Researcher: The target is a bacterial PD-(D/E)XK endonuclease-like domain-containing protein, and the starting design is a 64-residue minibinder.

Target: MNKYQQRKEKSRYNPNSKQPFKLSRSKIDLFLECPRCFYLDRRLGLGRPSMPGFALNSAVDQLLKNEFDLLRQNGEKHELMNQYGIDAIPFNHPDLPEWRDDHYRFKGASTLHRPTNLEICGIIDDVWVNKKGELLIVDYKSTSTSQEISLDDEYKQGYKKQLEIYQWIFRQKGFKVNKTGYFVFANAGRNRPKFDGRLEFELMILSHEGDDSWVEPTIIKIKKCLESEDIPAPSPDCEFCKYRQLIKQKEK

Starting design: NEELYEMLAHLQEYLAQVQGMLAEAESNGGATPEEIDELKMMVAMAQIQIHKIQRWIRRKEAKQ

A model of the two together, with the target as the first chain:
Amino acid sequence: MNKYQQRKEKSRYNPNSKQPFKLSRSKIDLFLECPRCFYLDRRLGLGRPSMPGFALNSAVDQLLKNEFDLLRQNGEKHELMNQYGIDAIPFNHPDLPEWRDDHYRFKGASTLHRPTNLEICGIIDDVWVNKKGELLIVDYKSTSTSQEISLDDEYKQGYKKQLEIYQWIFRQKGFKVNKTGYFVFANAGRNRPKFDGRLEFELMILSHEGDDSWVEPTIIKIKKCLESEDIPAPSPDCEFCKYRQLIKQKEK
Amino acid sequence: NEELYEMLAHLQEYLAQVQGMLAEAESNGGATPEEIDELKMMVAMAQIQIHKIQRWIRRKEAKQ
Repeated sequence: MNKYQQRKEKSRYNPNSKQPFKLSRSKIDLFLECPRCFYLDRRLGLGRPSMPGFALNSAVDQLLKNEFDLLRQNGEKHELMNQYGIDAIPFNHPDLPEWRDDHYRFKGASTLHRPTNLEICGIIDDVWVNKKGELLIVDYKSTSTSQEISLDDEYKQGYKKQLEIYQWIFRQKGFKVNKTGYFVFANAGRNRPKFDGRLEFELMILSHEGDDSWVEPTIIKIKKCLESEDIPAPSPDCEFCKYRQLIKQKEK
Repeated sequence: NEELYEMLAHLQEYLAQVQGMLAEAESNGGATPEEIDELKMMVAMAQIQIHKIQRWIRRKEAKQ
């Protein structure tokens, strides 16, 4: 059993277990992308390799977290909220460090979906609250572009689904959650005459009116997939499954 | 388009690094079959993501 198989074997779904099975937001994304890849990953322990992240993006996310935490302590708005007409403050809650995974415990925000016995979880960036006591889910994004930033780009549609899954999780946890969630974009400038050891970021806020009505039906479909003894069909456009098929053919 | 091209450049650089690691592992004989399989999967995943981003670029530019 190779290193990929060993690492995945420990997290496999066992249809004979009565214990709740943890299902992260990223694995819900994988199911939406390709049910076969999801089944291979979660049921059989044969997942896709990890892709590298950007260390600079993690630093930006941490600095944004720190900045909003100062305001959270004082119950104050960020100046950016005033600029965008957002009547909210950073939400102060004792579980926020866990929801953000501040200590790398890999818990996040979670809820048990009793009909499926799946524990749905995800790591969030931030949460704000309005005067009605409704939570507003917030996600931090880093980029570097001279063009206008838009959520309508095809490659940003996954951001919307991520936000909607978090809205669903927090509603299941018993919070009032507003349909509006926010993306805080940190856009790095590239037009300065010299580096001087600094990057300058322009912060902006884009909103999304979320619809979480798809989340629970998808969780139910995921449970049926995990319970099956048959490997499901791949999505028609899954390039990874196409690659696996080509490799199988050539190695014969 | 600037965002997509930056994503593409990042993945192309990563692909080149992993392809170099795979070539070295295959040529010097010090890597286990499992290590070679891991590197092959990393190359494949990078190539798949590159093709996905290239498709997004083509679609966005076709709408201009």

How does the binder sit?

Modeller: Every structure and binding effect here is computed rather than measured. The binder's first helix lies against target loop residues M51, P52, F54, T145 to Q147 and R190, and also meets T143, Y155 and K156. Its second helix reaches target R48 and P49, the helical patch of E239, F240 and Y243, and the stretch from D153 to Y155.

Researcher: In the first helix, binder E2 hydrogen-bonds to target T145 and S146 and rests against Q147. Is E2Y predicted to bind worse?

Modeller: Yes, worse, so the start remains the running best. The mutant cannot be placed reliably, which leaves its contacts unknown. A bulky ring may be a poor substitute for a carboxylate that accepts hydrogen bonds from this loop.

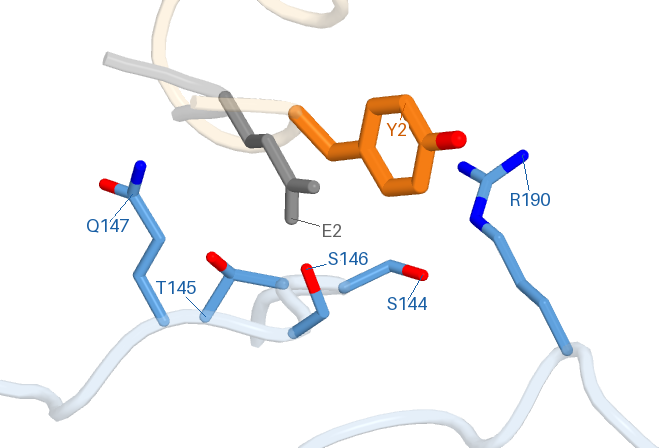
E2Y is shown with target S144 to Q147 and R190, with the old side chain gray, the new one orange and target residues blue. Only one of the repeated predictions is pictured each time, with dashes for its possible hydrogen bonds; the text counts only contacts that most of the models share.

Researcher: One turn along, binder E6 forms a salt bridge with target R190. Would E6D disrupt predicted binding?

Modeller: No, it is expected to enhance binding, and this mutant becomes the running best. D6 keeps the bridge, while binder M7 loses its packing against target Y155. The shorter acid may hold the same charge pair with less flexibility to give up.

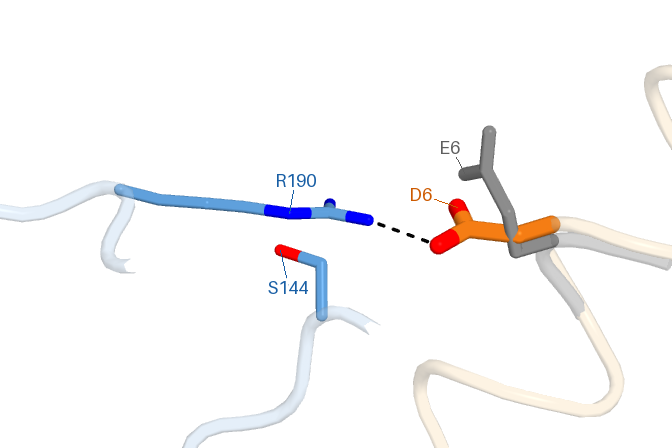
E6D is shown with target S144 and R190.

Researcher: With binder D6 now paired with target R190, would D6Q count as an affinity-maturing swap in the predictions?

Modeller: No, computed affinity erodes, and D6 stays. Q6 trades the salt bridge for a hydrogen bond to the backbone of target S144, and binder E2 gains contact with target Q147. These gains apparently cannot replace a negative charge beside the arginine.

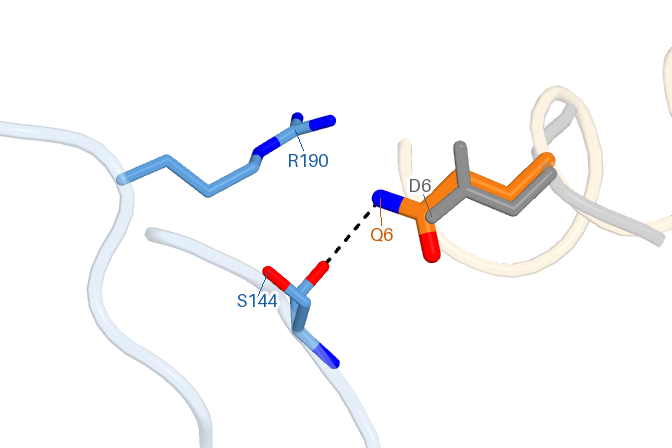
D6Q is shown with target S144 and R190.

Researcher: In the second helix, binder M45 nestles among target R48, P49, M51 and F240, while binder I48 touches target E239, F240 and Y243. True or false: M45E+I48F would outperform the running best in modelled binding.

Modeller: False, it is predicted to underperform, so neither swap is kept. E45 makes a salt bridge with target R48 and still touches M51, but F48 reaches only target E239. Losing nonpolar contact with the target's proline and aromatic rings probably outweighs the new bridge, though the two swaps cannot be judged separately.

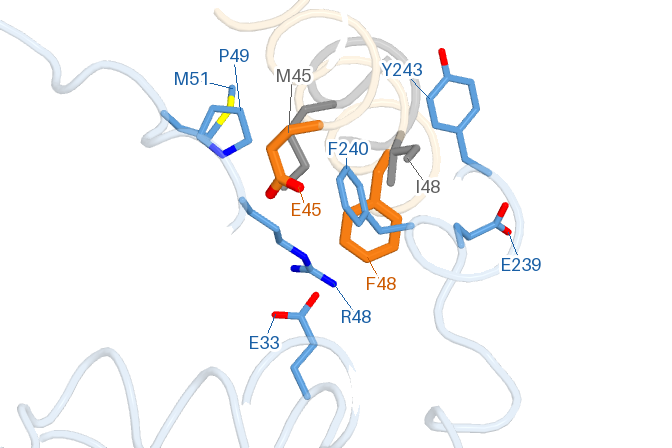
M45E+I48F is shown with target R48, P49, M51, E239, F240 and Y243.

Researcher: Binder L4, in the first helix, leans on target Y155. Is the L4I mutant a weaker or stronger predicted partner?

Modeller: Far weaker, by the prediction, so L4 stays. No dependable bound arrangement emerges. Isoleucine is equally hydrophobic but branches closer to the backbone, which may suit the helix or the fit against the tyrosine less well.

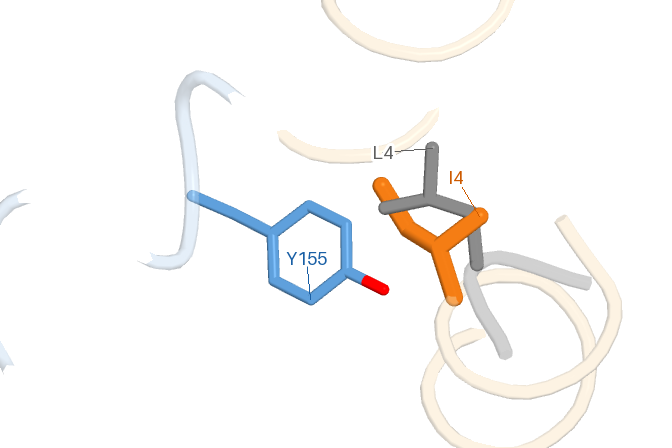
L4I is shown with target Y155.

Researcher: Binder L11, in the first helix, only grazes target M51, and binder H51, in the second, has no lasting contact. Is L11Y+H51R expected to bind worse?

Modeller: No, predicted binding is far better, and both swaps join the running best. Y11 settles against target M51, and R51 forms a salt bridge with target E239. Binder H10 also gains a hydrogen bond to the backbone of target P52, while binder I48 loses target Y243. A broader ring and a complementary charge plausibly put two underused positions to work, but neither can be credited alone.

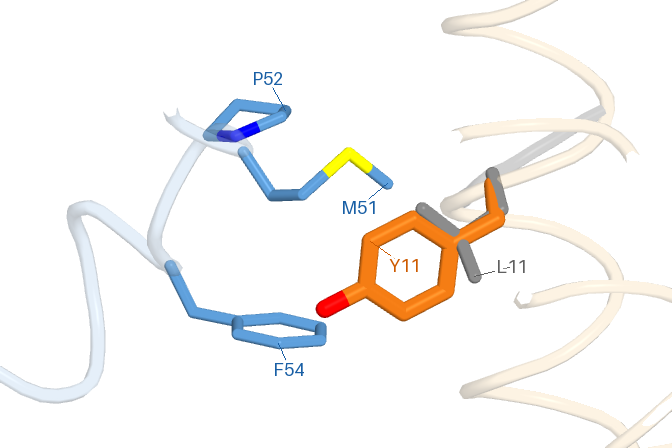
L11Y is shown with target M51, P52 and F54.

Researcher: Binder M7, in the first helix, just brushes target Y155, while binder W56, in the second, lies against target E154 and Y155. Would M7Y+W56K disrupt modelled binding?

Modeller: Yes, the predicted disruption is severe, and both swaps are dropped. The mutant's placement is too uncertain to read contacts from. Losing tryptophan's broad surface could be responsible, as could crowding from the new tyrosine.

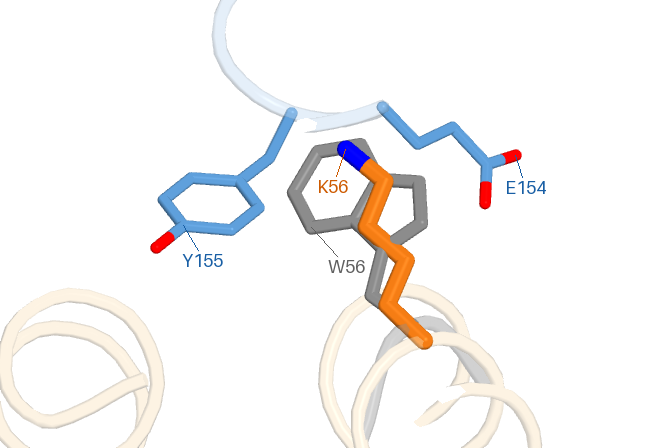
W56K is shown with target E154 and Y155, with the mutant laid onto the earlier design's pose.

Researcher: Late in the second helix, binder K60 has a salt bridge with target D153. Would K60E mature the computed affinity?

Modeller: No, predicted affinity stays about flat, so K60 is retained. E60 puts a like charge near target D153, and binder M41 gains contact with target F240. That gain may offset the repulsion, or the original bridge may simply contribute little.

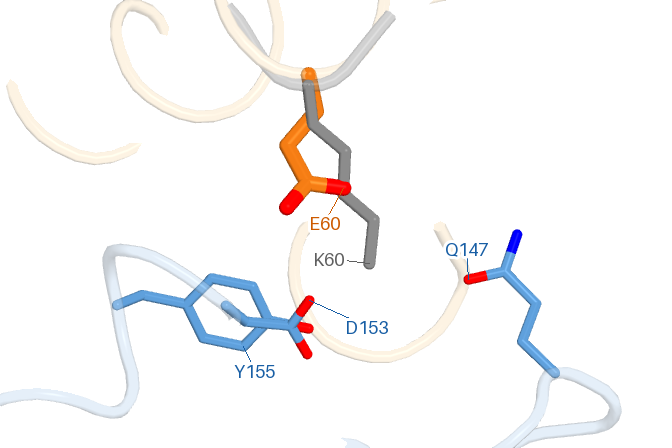
K60E is shown with target Q147, D153 and Y155.

Researcher: Binder E2 still hydrogen-bonds to target T145 and S146, and binder M7 hardly reaches target Y155. True or false: E2R+M7F would beat the running best in predicted binding.

Modeller: False, it is expected to fall far short, and neither swap is kept. R2 loses those hydrogen bonds and lies against target R190, positive beside positive. F7 contacts target F54 and Y155, and binder Y11 gains target P52, while binder E3 slips off target T145. Lost bonds and repulsion at position 2 are a likely cause, although F7 may share the blame.

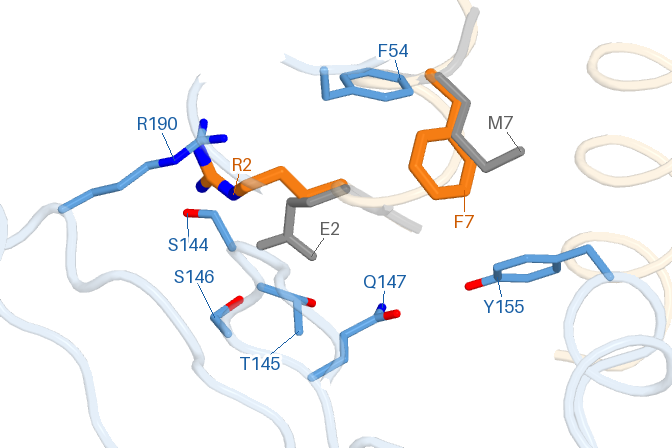
E2R+M7F is shown with target F54, T145, S146, Y155 and R190.

Researcher: Binder Y11 rests on target M51. Does Y11F make a weaker or stronger partner in the predictions?

Modeller: Apparently neither, so Y11 stays. F11 touches target M51 and P52, while binder Q49 loses its contact with target M51. This suggests that the hydroxyl is dispensable and either ring suits this nonpolar patch.

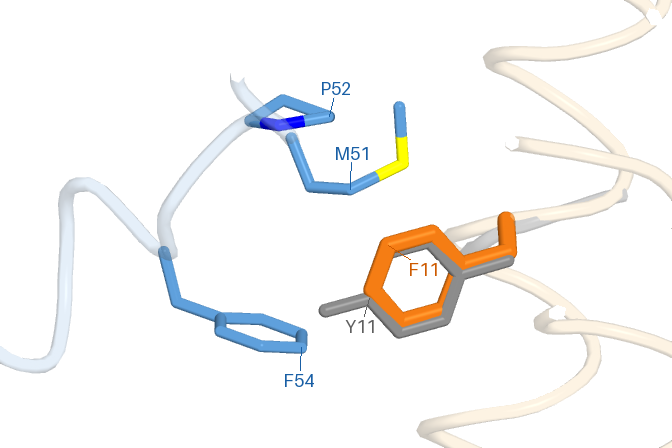
Y11F is shown with target M51, P52 and F54.

Researcher: In the second helix, binder M41 sits against target P49. Is M41A predicted to bind worse?

Modeller: No, better, and it becomes the running best. A41 still touches target P49, and binder Y11 gains contact with target P52. A methyl group seems sufficient here, and alanine's small size and preference for helices may help the binder settle.

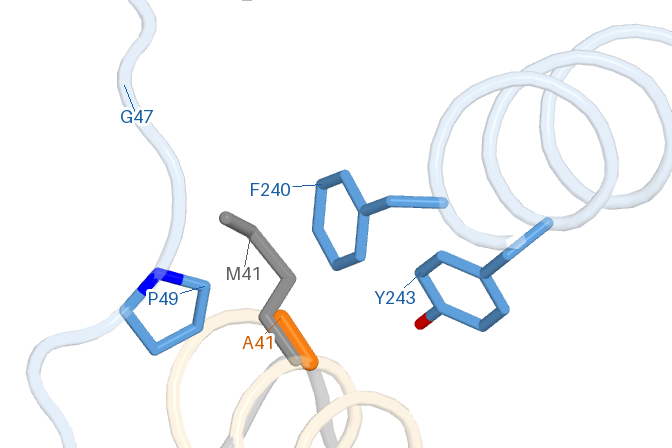
M41A is shown with target G47, P49, F240 and Y243.

Researcher: Binder N1, in the loop before the first helix, hydrogen-bonds to target Y155. Would N1Y disrupt computed binding?

Modeller: Yes, predicted binding drops sharply, so N1 stays. Y1 loses that bond and only skims target Q147, and binder E2 loses contact with target R190. The small amide probably secures this end in a way the large ring cannot.

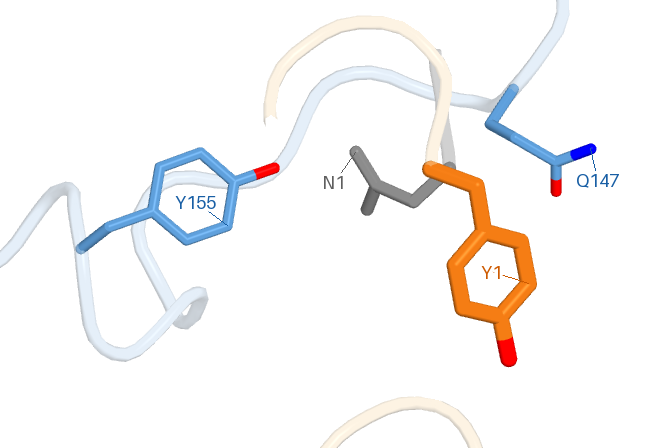
N1Y is shown with target Q147 and Y155.

Researcher: In the running best, binder E2 touches target R190 as well as bonding to T145 and S146. Would E2A be affinity-maturing, as modelled?

Modeller: No, it greatly erodes predicted affinity and is not kept. A2 only touches target T145, and binder Y11 loses target P52. Alanine's side chain cannot hydrogen-bond, which supports the idea that the glutamate's polar contacts matter.

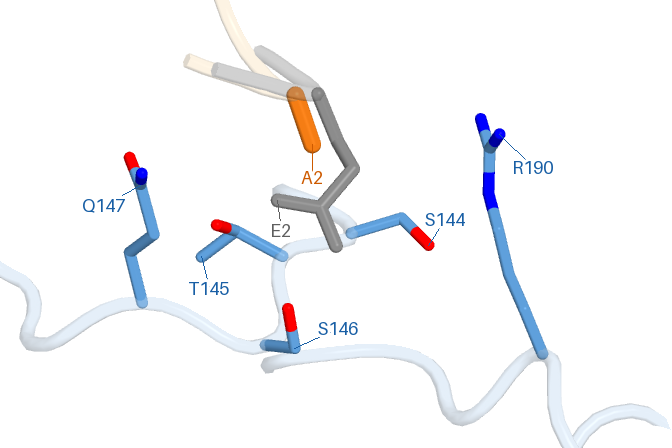
E2A is shown with target S144 to Q147 and R190.

Researcher: Binder R55, in the second helix, forms a salt bridge with target E239. True or false: R55N would outperform the running best in predicted binding.

Modeller: False, the two are expected to roughly tie, and R55 is retained. N55 makes no persistent target contact. Binder R51 also pairs with target E239, which may make the bridge from R55 redundant.

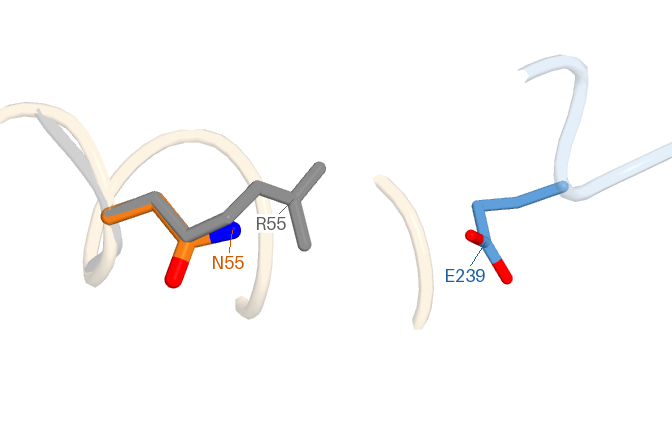
R55N is shown with target E239.

Researcher: What about E2Y on the current running best, where binder E2 bonds to target T145 and S146 and touches R190? Is that a weaker or stronger predicted partner?

Modeller: Weaker, it appears from the prediction, so E2 stays. Y2 lies against target S144 and R190. The backbones of binder Y2 and E3 hydrogen-bond to that of target S144, and binder D6 and M7 reach target F54. However, binder E3 moves away from target T145 and D153, and binder Y11 loses target P52. The helix seems to shift, gaining contacts that do not repay the loss of the glutamate's bonds.

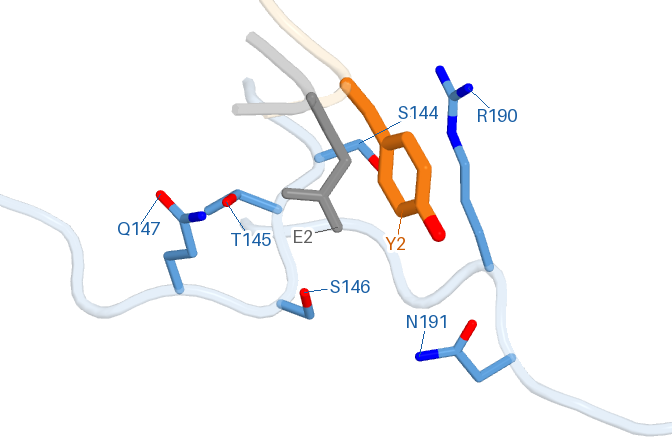
E2Y is shown with target S144 to Q147, R190 and N191.

Researcher: Which design ranks best overall?

Modeller: The one carrying E6D+L11Y+M41A+H51R. It is predicted to bind far better than the start, and its interface is modelled with confidence.

Final design: NEELYDMLAHYQEYLAQVQGMLAEAESNGGATPEEIDELKAMVAMAQIQIRKIQRWIRRKEAKQ

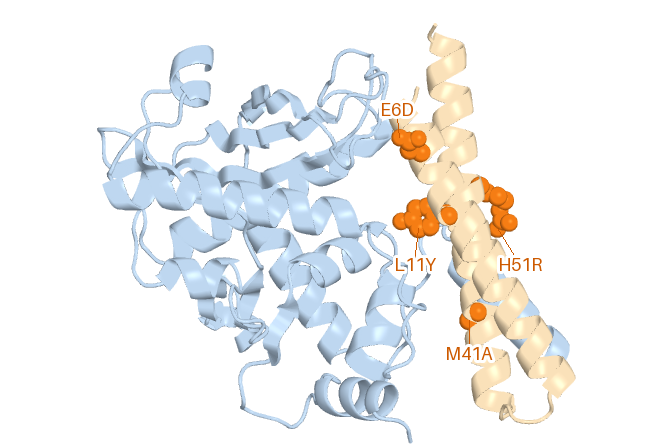
The whole final complex is shown with the target pale blue, the binder pale orange and the side chains that differ from the start as orange spheres.

Researcher: What does this target want from a binder?

Modeller: The predictions favor a precise fit at the binder's N-terminal end: N1 and L4 against target Y155, E2 hydrogen-bonded to target T145 and S146, and a short acid at position 6 facing target R190. Binder E3 also bonds to target T143, Y155 and K156, though no swap tests it.

Further along, they favor a small residue at binder position 41 beside target P49. They also favor an aromatic ring at 11 over target M51 and P52, together with arginine at 51 facing target E239. Hydrophobic M45, I48 and W56 on the binder look worth keeping, although that evidence comes from paired swaps. The salt bridges from binder positions 55 and 60 each appear dispensable.

The predictions argue against replacing binder E2 with a bulky, tiny or probably a positive side chain, putting a large ring at 1 or isoleucine at 4, and removing the charge at 6.